A nanobody against a DUF1631 domain-containing protein

The starting design is a 122-residue nanobody that sets all three of its CDR loops against the target, a DUF1631 domain-containing protein. Every structure and outcome here is a model prediction, and experiments might tell a different story.

Target sequence: MITEEEWQKLKVGDVVWLASQEVVEPMRLIISKITEHRFYCGKSCFDKKNYIFFMSLSDAIQAVNFRLKIQIEKIQAQIKSNLNMKE

Starting nanobody: QVQLVESGGGLVQAGGSLRLSCAASGLIFSIFPTGWFRQAPGKEREFVAAIEGGGGTEYADSVKGRFTISRDNSKNTQYLQMNSLKPEDTAVYYCAADVGGRRLRSGLDDYWGQGTQVTVSS

Predicted complex (target, then binder):
């Protein structure tokens, strides 16, 4: 994920990649405004601490795909658990 | 299969130091918010330290200036350096990770270790 040093160097017009739980693919964000605790992309506002961001698409893909693989494993485990249910 | 394994706990006199380690398998620490919680006997589990979604560190007020969280990404391991230990720091310390992009300190984390005991004697 983005480092504290990288956060301190962000400027309006820089690109970051959103990889938080609400996305199923990395979302490209162009920074339009920066404050102490938040940054903006158009109408959207992001608290720096509440989201996972990356400076590179490849790292963002790794994070999103890891989370998707875990979700697949959980779903598969639930399917198996259901087959073992008894009346 | 995700596994978080804590180590480095033990018995230490007040004013002493310990370094806790948490090694991960099946989860890449550098990608996600990670950190430490602790639970003393008869008390609720409380937040200690984290590396949050913005990459910055965060500490509970009771440990600021005494504890330092860090990660070694090449070893997929996080550390808690605990200095100036007090009897009040006695607890089981838990390694935690959040893969959902939530703040670690919320206590809603997806993965937890089994914990390591830290005991600080007077």
């Amino acid at each position: 994920m983005i480092t504290e040093e990288e956060w301190q160097k962000l400027k309006v017009g820089d690109v970051v990649w959103l990889a938080s739980q609400e996305v199923v693919e990395p979302m490209r964000l162009i920074i339009s405004k920066i404050t102490e605790h938040r940054f903006y992309c158009g109408k959207s506002c992001f608290d720096k601490k509440n989201y996972i961001f990356f400076m590179s698409l490849s790292d963002a893909i790794q994070a999103v795909n890891f989370r998707l693989k875990i979700q697949i494993e959980k779903i598969q485990a639930q399917i198996k658990s259901n087959l073992n249910m008894k009346e | 299969q995700v596994q978080l394994v804590e180590s480095g706990g033990g018995l230490v006199q007040a004013g002493g130091s310990l370094r806790l380690s948490c090694a991960a398998s099946g989860l890449i620490f550098s990608i996600f918010p990670t950190g430490w919680f602790r639970q003393a006997p008869g008390k609720e589990r409380e937040f200690v330290a984290a590396i949050e979604g913005g990459g910055g560190t965060e500490y509970a007020d009771s440990v600021k200036g005494r504890f330092t969280i860090s990660r070694d990404n090449s070893k997929n391991t996080q550390y808690l350096q605990m200095n100036s230990l007090k009897p009040e720091d006695t607890a089981v310390y838990y390694c935690a990770a959040d893969v959902g992009g939530r703040r670690l300190r919320s206590g809603l984390d997806d993965y937890w270790g089994q914990g390591t005991q830290v005991t600080v004697s007077s």

Numbering runs sequentially along each chain, not by an antibody scheme. CDR1 supplies the hydrophobic side: Leu27 and Phe32 lie against Phe66 on a target helix, Ile31 fits among the target's Phe54, Gln62 and Ala63, and Pro33 rests on its strand residue Ile52. Backbone hydrogen bonds tie the nanobody's Ser30, Gly54 and Gly100 to the target's Met1, Lys48 and Gln21, respectively.

1. The first mutant has arginine in place of Gly55, aspartate in place of Gly56, tyrosine in place of Gly101 and tryptophan in place of Tyr111. Gly55 and Gly56, in CDR2, graze the target's N-terminal stretch; in CDR3, Gly101 skims target Ser20, Gln21 and Asn50 to Ile52, and Tyr111 leans on target Ile70. The predicted interface is far less stable, with no reliable placement of the nanobody. Crowding at the former glycines is plausible, but no single swap can be blamed.

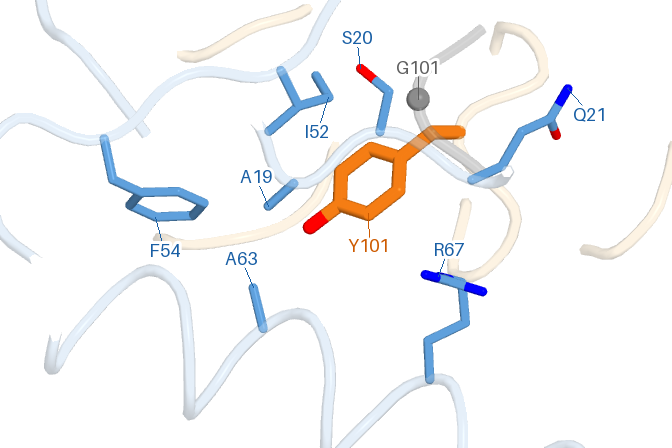
Tyrosine in place of Gly101 near target Gln21 and Ile52, with the old side chain gray, the new one orange and the target's residues blue. The close-ups each come from a single predicted structure, whose polar contacts are dashed; the discussion ignores those that don't recur across predictions.

2. Next come threonine in place of Gly54, isoleucine in place of Gly101, tyrosine in place of Arg102 and glutamate in place of Arg103. Gly54 holds the backbone bond to target Lys48, Gly101 and Arg102 brush target Gln21, and Arg103 lies against target Asn50 and the like-charged Lys49. From what the model says, binding likely falls sharply, and the pose becomes uncertain. Glutamate ought to suit a neighbouring lysine, but two branched residues replacing glycines may outweigh any benefit.

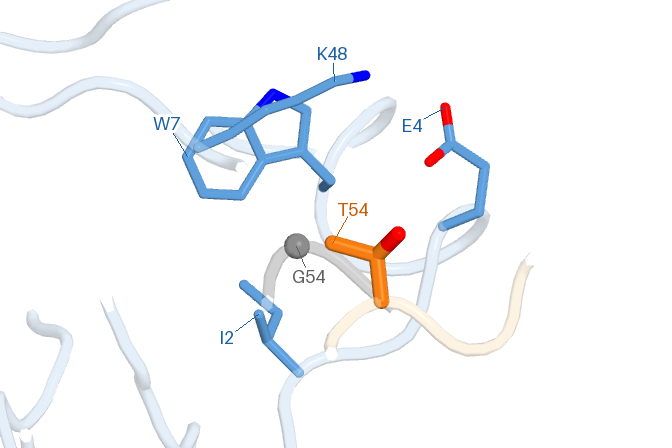
Threonine in place of Gly54, with target Ile2, Glu4, Trp7 and Lys48.

3. This mutant carries tyrosine in place of Phe32, proline in place of Gly54, aspartate in place of Gly56 and phenylalanine in place of Arg103. The old residues meet the target at Phe66, Lys48, Glu4 (faintly) and Lys49, respectively. Predicted binding deteriorates badly, leaving no dependable pose. Proline is one suspect, since it restricts the backbone and has no amide hydrogen to donate.

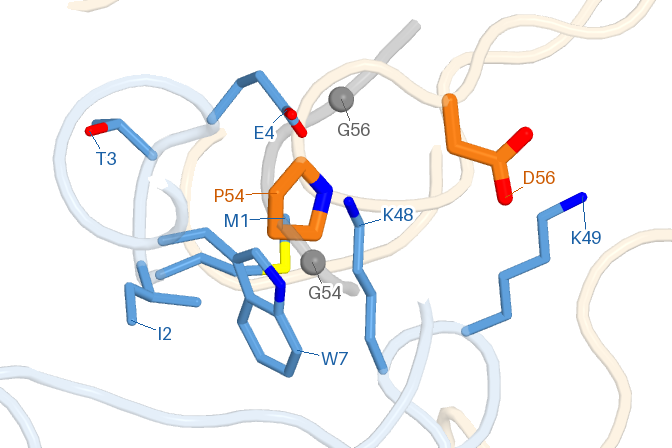
Proline in place of Gly54 and aspartate in place of Gly56, beside target Met1 to Glu4, Lys48 and Lys49.

4. Here the only swap is asparagine in place of Gly53, a CDR2 residue loosely surrounded by the target's Met1, Ile2, Lys48, Lys49 and Tyr51 to Phe53. The prediction is for a probably worse binder, and the model cannot settle on a placement. With the loops as they stand, this enclosed spot may not readily take the side chain.

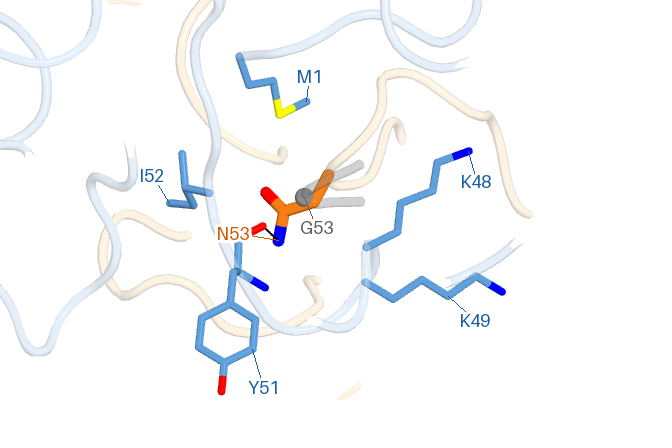
Asparagine in place of Gly53, among target Met1, Lys48, Lys49, Tyr51 and Ile52.

5. Now we have threonine in place of Gly54 on its own, where the backbone bonds to target Lys48. Predicted binding moves downward, again without a trustworthy pose. Glycine reaches backbone angles that a β-branched residue finds costly, and this turn may need them. The drop is smaller than in mutant 2, so the other swaps there probably added to the damage.

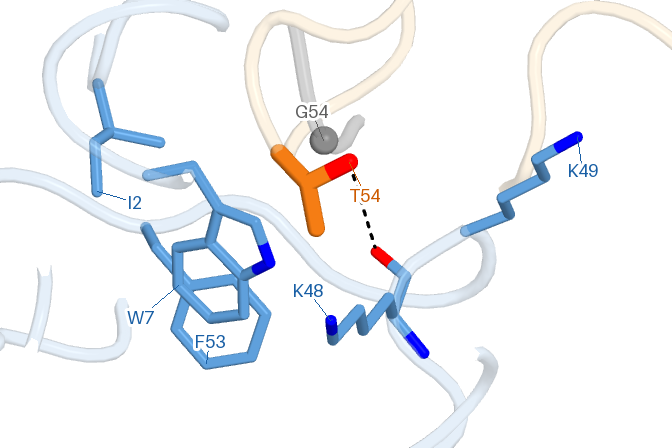
Threonine in place of Gly54, with target Ile2, Trp7, Lys48 and Phe53.

6. This mutant has proline in place of Ile28, tyrosine in place of Glu52, serine in place of Gly56 and glycine in place of Arg102. The originals only brush the target, at Gln62, Met1 and Lys49, Glu4, and Gln21, respectively. In the model the set seems to make little difference, so the starting design remains the running best. Pro28 reaches target Phe66, Tyr52 meets target Lys49, Ser56 lies against both Lys48 and Lys49, and Gly102 has no lasting contact. The nanobody's Gly54 trades its bond to the Lys48 backbone for one to target Ile2, while making a different bond to Lys48, and its Thr57 bonds to Lys49. Gains and losses may simply cancel.

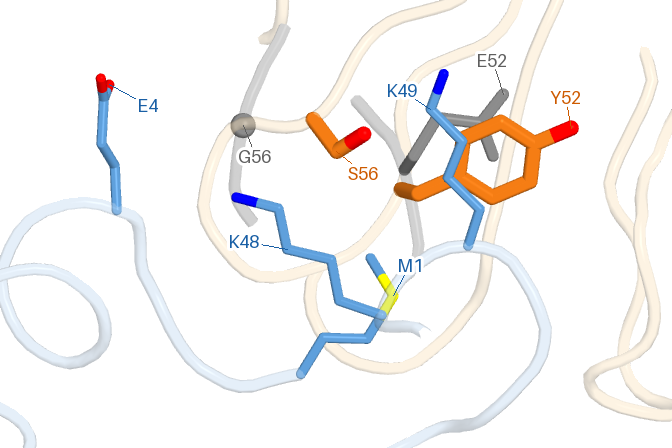
Tyrosine in place of Glu52 and serine in place of Gly56, near target Lys48 and Lys49.

7. The swaps are tyrosine in place of Phe32, aspartate in place of Gly53, tyrosine in place of Gly55 and glutamine in place of Gly101. Phe32 sits against target Phe66, while the glycines skim the target's N-terminus and the region around its Tyr51. The computed interface is much less stable, and no convincing pose emerges. Filling three close approaches at once may keep the loops from seating.

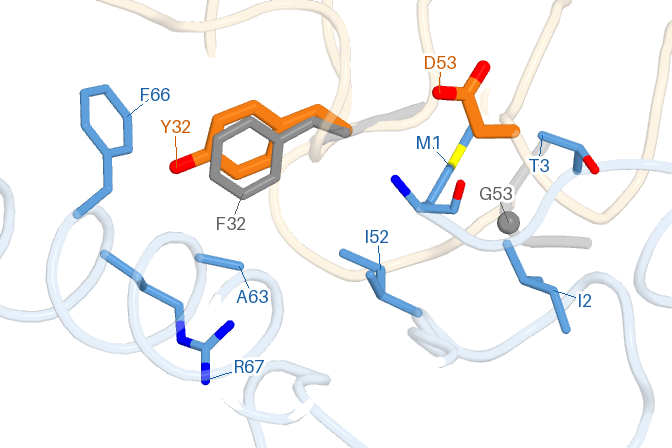
Tyrosine in place of Phe32 and aspartate in place of Gly53, laid onto the earlier design's pose near target Met1, Ile52 and Phe66.

8. Here we have phenylalanine in place of Ile31, leucine in place of Phe32, threonine in place of Gly54 and lysine in place of Gly101. The first two positions cover the target's Phe54, Gln62, Ala63 and Phe66; the glycines sit by its Lys48 and Gln21. The model suggests greatly diminished binding and offers no firm placement. Thr54 is already unfavourable alone, and reshaping the hydrophobic pair could compound that.

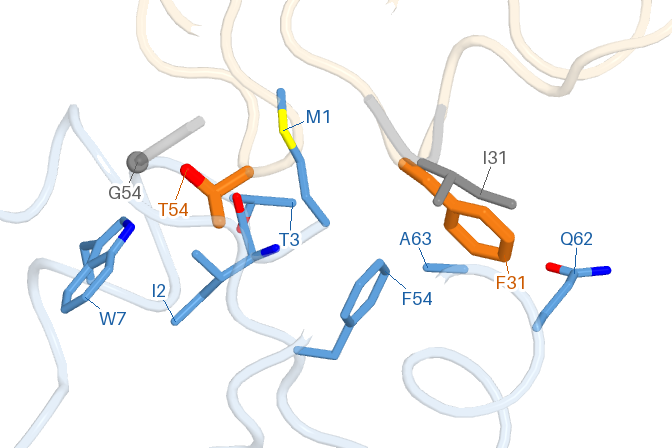
Phenylalanine in place of Ile31 and threonine in place of Gly54, laid onto the earlier design's pose with target Met1, Phe54, Gln62 and Ala63.

9. This mutant takes leucine in place of Ile51, tryptophan in place of Gly55, tyrosine in place of Glu58 and asparagine in place of Tyr111. The nanobody's Ile51 and Tyr111 rest on target Met1 and Ile70, while Gly55 and Glu58 graze the target's N-terminus and Lys49. Modelled binding deteriorates severely, and the pose is unresolved. Bulk at position 55 and a lost aromatic contact are both possible causes.

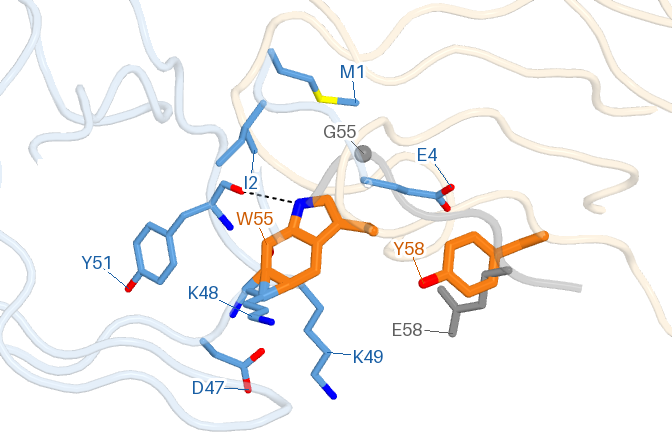
Tryptophan in place of Gly55 and tyrosine in place of Glu58, near target Met1, Glu4, Lys48 and Lys49.

10. Next are leucine in place of Ile31, asparagine in place of Gly53, phenylalanine in place of Val99 and tyrosine in place of Gly100. Ile31 lies by target Phe54, Gln62 and Ala63, Gly53 skims the target strand, Val99 brushes target Phe66 and Arg67, and Gly100 bonds to target Gln21. This is probably a better binder, by the model's account, and becomes the running best. Leu31 adds target Asp59 to its neighbours, and Asn53 bonds to the target's Lys49 backbone while touching its Tyr51 and Ile52. Phe99 lies on Phe66 and bonds through its backbone to Arg67; Tyr100 keeps the Gln21 bond and touches Arg67. The nanobody's Val2 also reaches Phe66, though the Gly54 bond to Lys48 and the Tyr111 contact with Ile70 go. Since Asn53 scored no benefit alone, its effect apparently depends on its company.

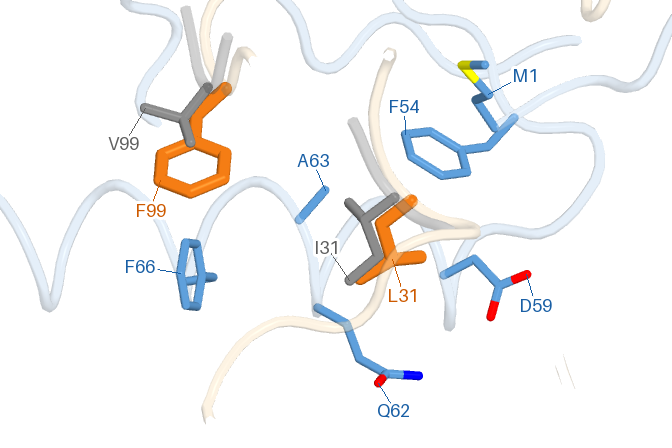
Leucine in place of Ile31 and phenylalanine in place of Val99, against target Phe54, Asp59, Gln62, Ala63 and Phe66.

11. On that background we have arginine in place of Asn53, which bonds to target Lys49 and nestles against target Tyr51 and Ile52. Predicted binding goes steeply downward, with no credible pose. Arginine is probably too long for this recess, and brings positive charge toward two target lysines.

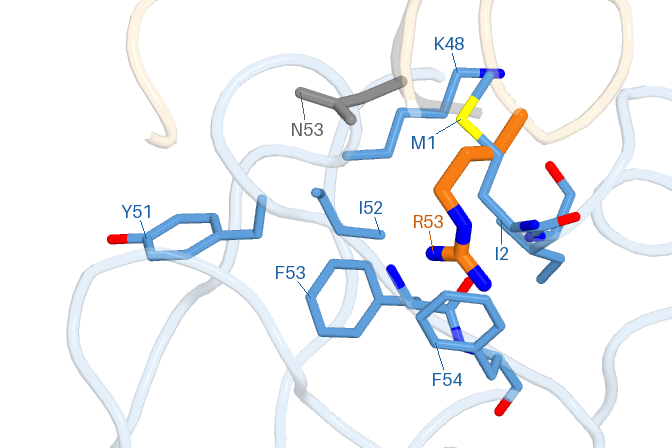
Arginine in place of Asn53, laid onto the earlier design's pose among target Met1, Lys48 and Tyr51 to Phe53.

12. This mutant has leucine in place of Pro33, serine in place of Asn53, proline in place of Gly56 and tyrosine in place of Arg103. Pro33 touches target Met1 and Ile52, Asn53 and Arg103 both meet target Lys49, and Gly56 grazes target Glu4. The set seems to hurt computed binding badly, and placement is uncertain. Moving prolines could reshape two loops, and serine may be too short to stand in for the asparagine.

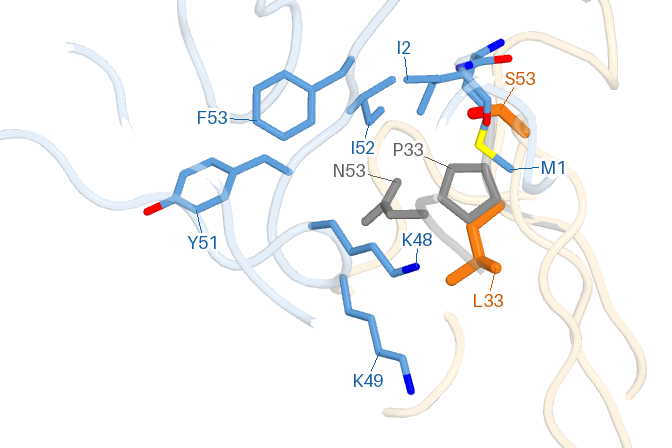
Serine in place of Asn53 and leucine in place of Pro33, laid onto the earlier design's pose with target Met1, Lys49 and Ile52.

13. Now come tyrosine in place of Glu52, valine in place of Phe99, glycine in place of Tyr100 and leucine in place of Asp110. Glu52 brushes target Met1, Phe99 and Tyr100 engage target Phe66, Arg67 and Gln21, and Asp110 makes no lasting contact. The predicted interface is plausibly more stable, and this becomes the running best, keeping Leu31 and Asn53. The restored Val99 and Gly100 retain both backbone bonds and the Phe66 contact, so the rings look dispensable. Tyr52 lies on target Lys49, whose long aliphatic stem suits an aromatic face. Asn53 shifts its bond to the target's Lys48 backbone and touches target Ile2, and Phe32 gains target Ile52. Leu110 stays off the target, so contacts reveal no role for it.

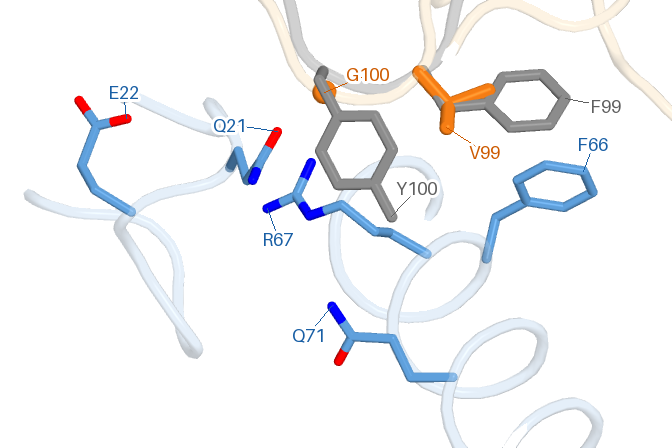
Glycine in place of Tyr100 and valine in place of Phe99, with target Gln21, Phe66 and Arg67.

14. The swaps are lysine in place of Gly26, isoleucine in place of Phe32, phenylalanine in place of Arg102 and glutamate in place of Arg103. Gly26 grazes target Phe66, Phe32 spans target Ile52, Ala63 and Phe66, Arg102 now bonds to target Gln21, and Arg103 is near target Lys49. The model expects much weaker binding and finds no secure pose. Losing the central ring and a hydrogen bond together could explain it.

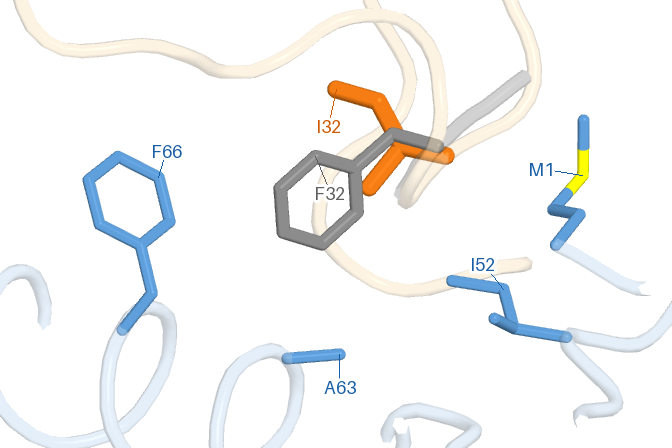
Isoleucine in place of Phe32, among target Met1, Ile52, Ala63 and Phe66.

15. This mutant reworks CDR1, with threonine in place of Ile28, isoleucine in place of Ser30, methionine in place of Leu31 and tryptophan in place of Phe32. Ile28 brushes target Gln62, Ser30 bonds to target Met1, and the other two cover the target's hydrophobic patch. Predicted binding deteriorates, although the pose holds. Ile30, Met31 and Trp32 keep their predecessors' partners, Met31 adds a backbone bond to Met1, and Arg103 settles against target Lys49. Thr28 drifts clear and Asn53 loses target Ile2, but the contacts hardly explain the decline.

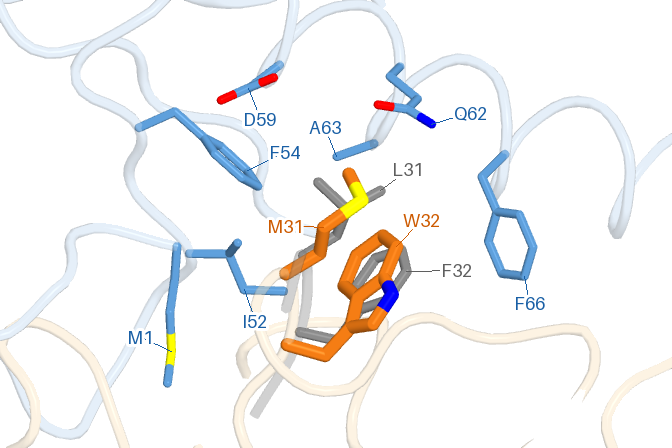
Methionine in place of Leu31 and tryptophan in place of Phe32, against target Ile52, Phe54, Ala63 and Phe66.

16. Here we have tyrosine in place of Phe32, alanine in place of Pro33, isoleucine in place of Val99 and methionine in place of Tyr111. Between them, the old residues cover the target's Met1, Ile52, Ala63, Phe66 and Ile70. The prediction is for a far worse binder, with no well-defined pose. The swaps look conservative, but together they may spoil a close nonpolar fit, perhaps by burying a hydroxyl at position 32.

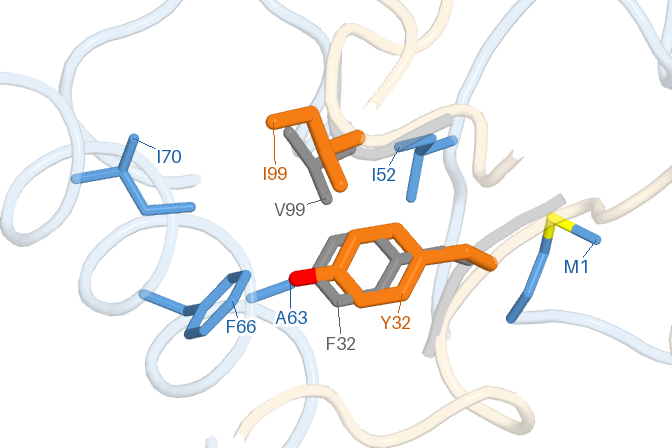
Tyrosine in place of Phe32 and isoleucine in place of Val99, with target Ile52, Ala63, Phe66 and Ile70.

17. The single swap is phenylalanine in place of Val99, which touches target Phe66 and bonds to target Arg67. Computed binding heads sharply downward. Phe99 keeps both interactions, and Gly54 and Arg102 gain contacts with target Glu4 and Gln21. CDR1 loosens, however: Ser30 loses its bond to target Met1, Leu31 loses target Ala63, and Phe32 loses target Ile52. The ring may lever the nanobody out of register, which suggests mutant 10 improved despite it.

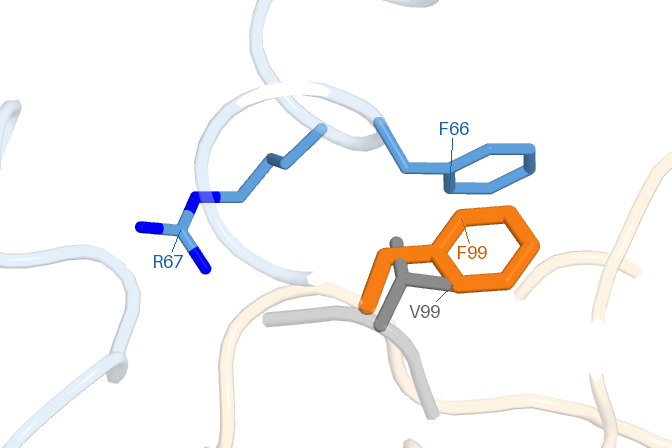
Phenylalanine in place of Val99, beside target Phe66 and Arg67.

18. This mutant has only tyrosine in place of Gly100, the backbone partner of target Gln21. The swap seems to hurt predicted binding greatly, and the model no longer places the nanobody reliably. Tyr100 was accommodated in mutant 10, so it can fit, but in this setting CDR3 apparently needs glycine's small size or flexibility.

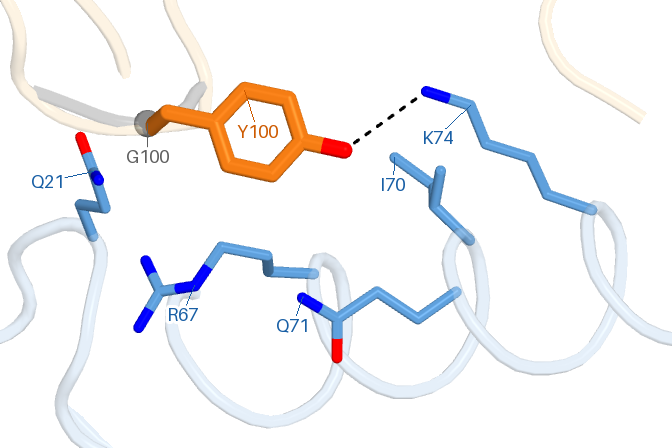
Tyrosine in place of Gly100, near target Gln21, Arg67 and Ile70.

19. The swap here is aspartate in place of Gly56, which by now brushes target Lys48. The modelled interface is plausibly more stable, and the mutant becomes the running best. Asp56 lies against Lys48, and a negative charge near that lysine is a reasonable explanation, though no salt bridge is evident. The same swap appeared in mutants 1 and 3, where its companions or the earlier background may have masked its value.

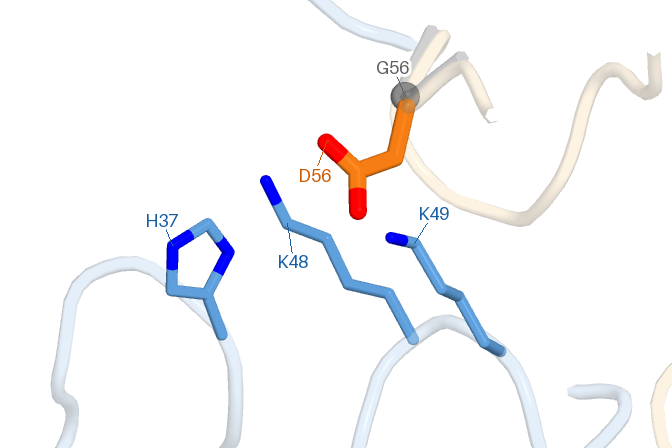
Aspartate in place of Gly56, with target His37, Lys48 and Lys49.

Mutant 19 is the overall best, with a confidently modelled interface and predicted binding far better than the start. It carries Leu31, Tyr52, Asn53, Asp56 and Leu110.

Final nanobody: QVQLVESGGGLVQAGGSLRLSCAASGLIFSLFPTGWFRQAPGKEREFVAAIYNGGDTEYADSVKGRFTISRDNSKNTQYLQMNSLKPEDTAVYYCAADVGGRRLRSGLDLYWGQGTQVTVSS

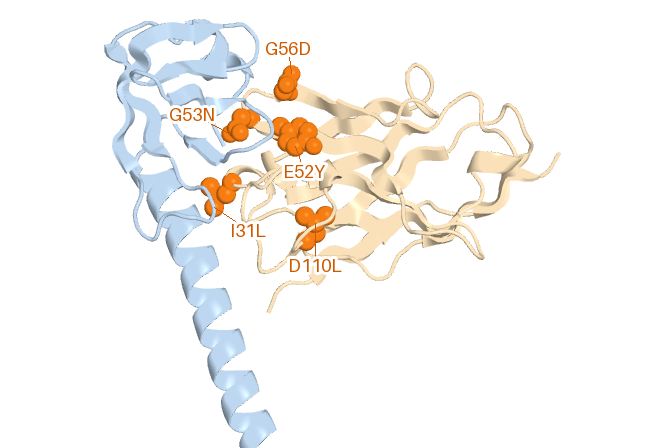
The whole final complex, with the target pale blue, the nanobody pale orange and the side chains that differ from the start as orange spheres.

For this target, the predictions favor a close hydrophobic fit over its Ile52, Phe54, Ala63 and Phe66. The nanobody supplies that with Leu31, Phe32 and Pro33, flanked by Val2, Leu27 and a compact Val99, while Tyr111 covers target Ile70. At the target's lysine loop they favor an aromatic Tyr52 against Lys49 and an acidic Asp56 beside Lys48. In this setting they also favor a small amide at 53, where asparagine ends up bonding to the backbones of target Lys48, Tyr51 and Phe53. Of the five retained swaps, only Asp56 shows a predicted gain on its own.

Much of the remaining interface is backbone pairing: the nanobody's Ser30, Gly54, Val99, Gly100 and Gly101 bond to target Met1, Ile2, Arg67, Gln21 and Tyr51, respectively. The predictions favor keeping those glycines, and argue against arginine at 53, threonine at 54, and an aromatic ring added at either 99 or 100. Replacing Phe32, Gly55, Gly101 or Arg103 always accompanies a predicted loss, but only alongside other swaps, so the case for leaving those alone is less certain.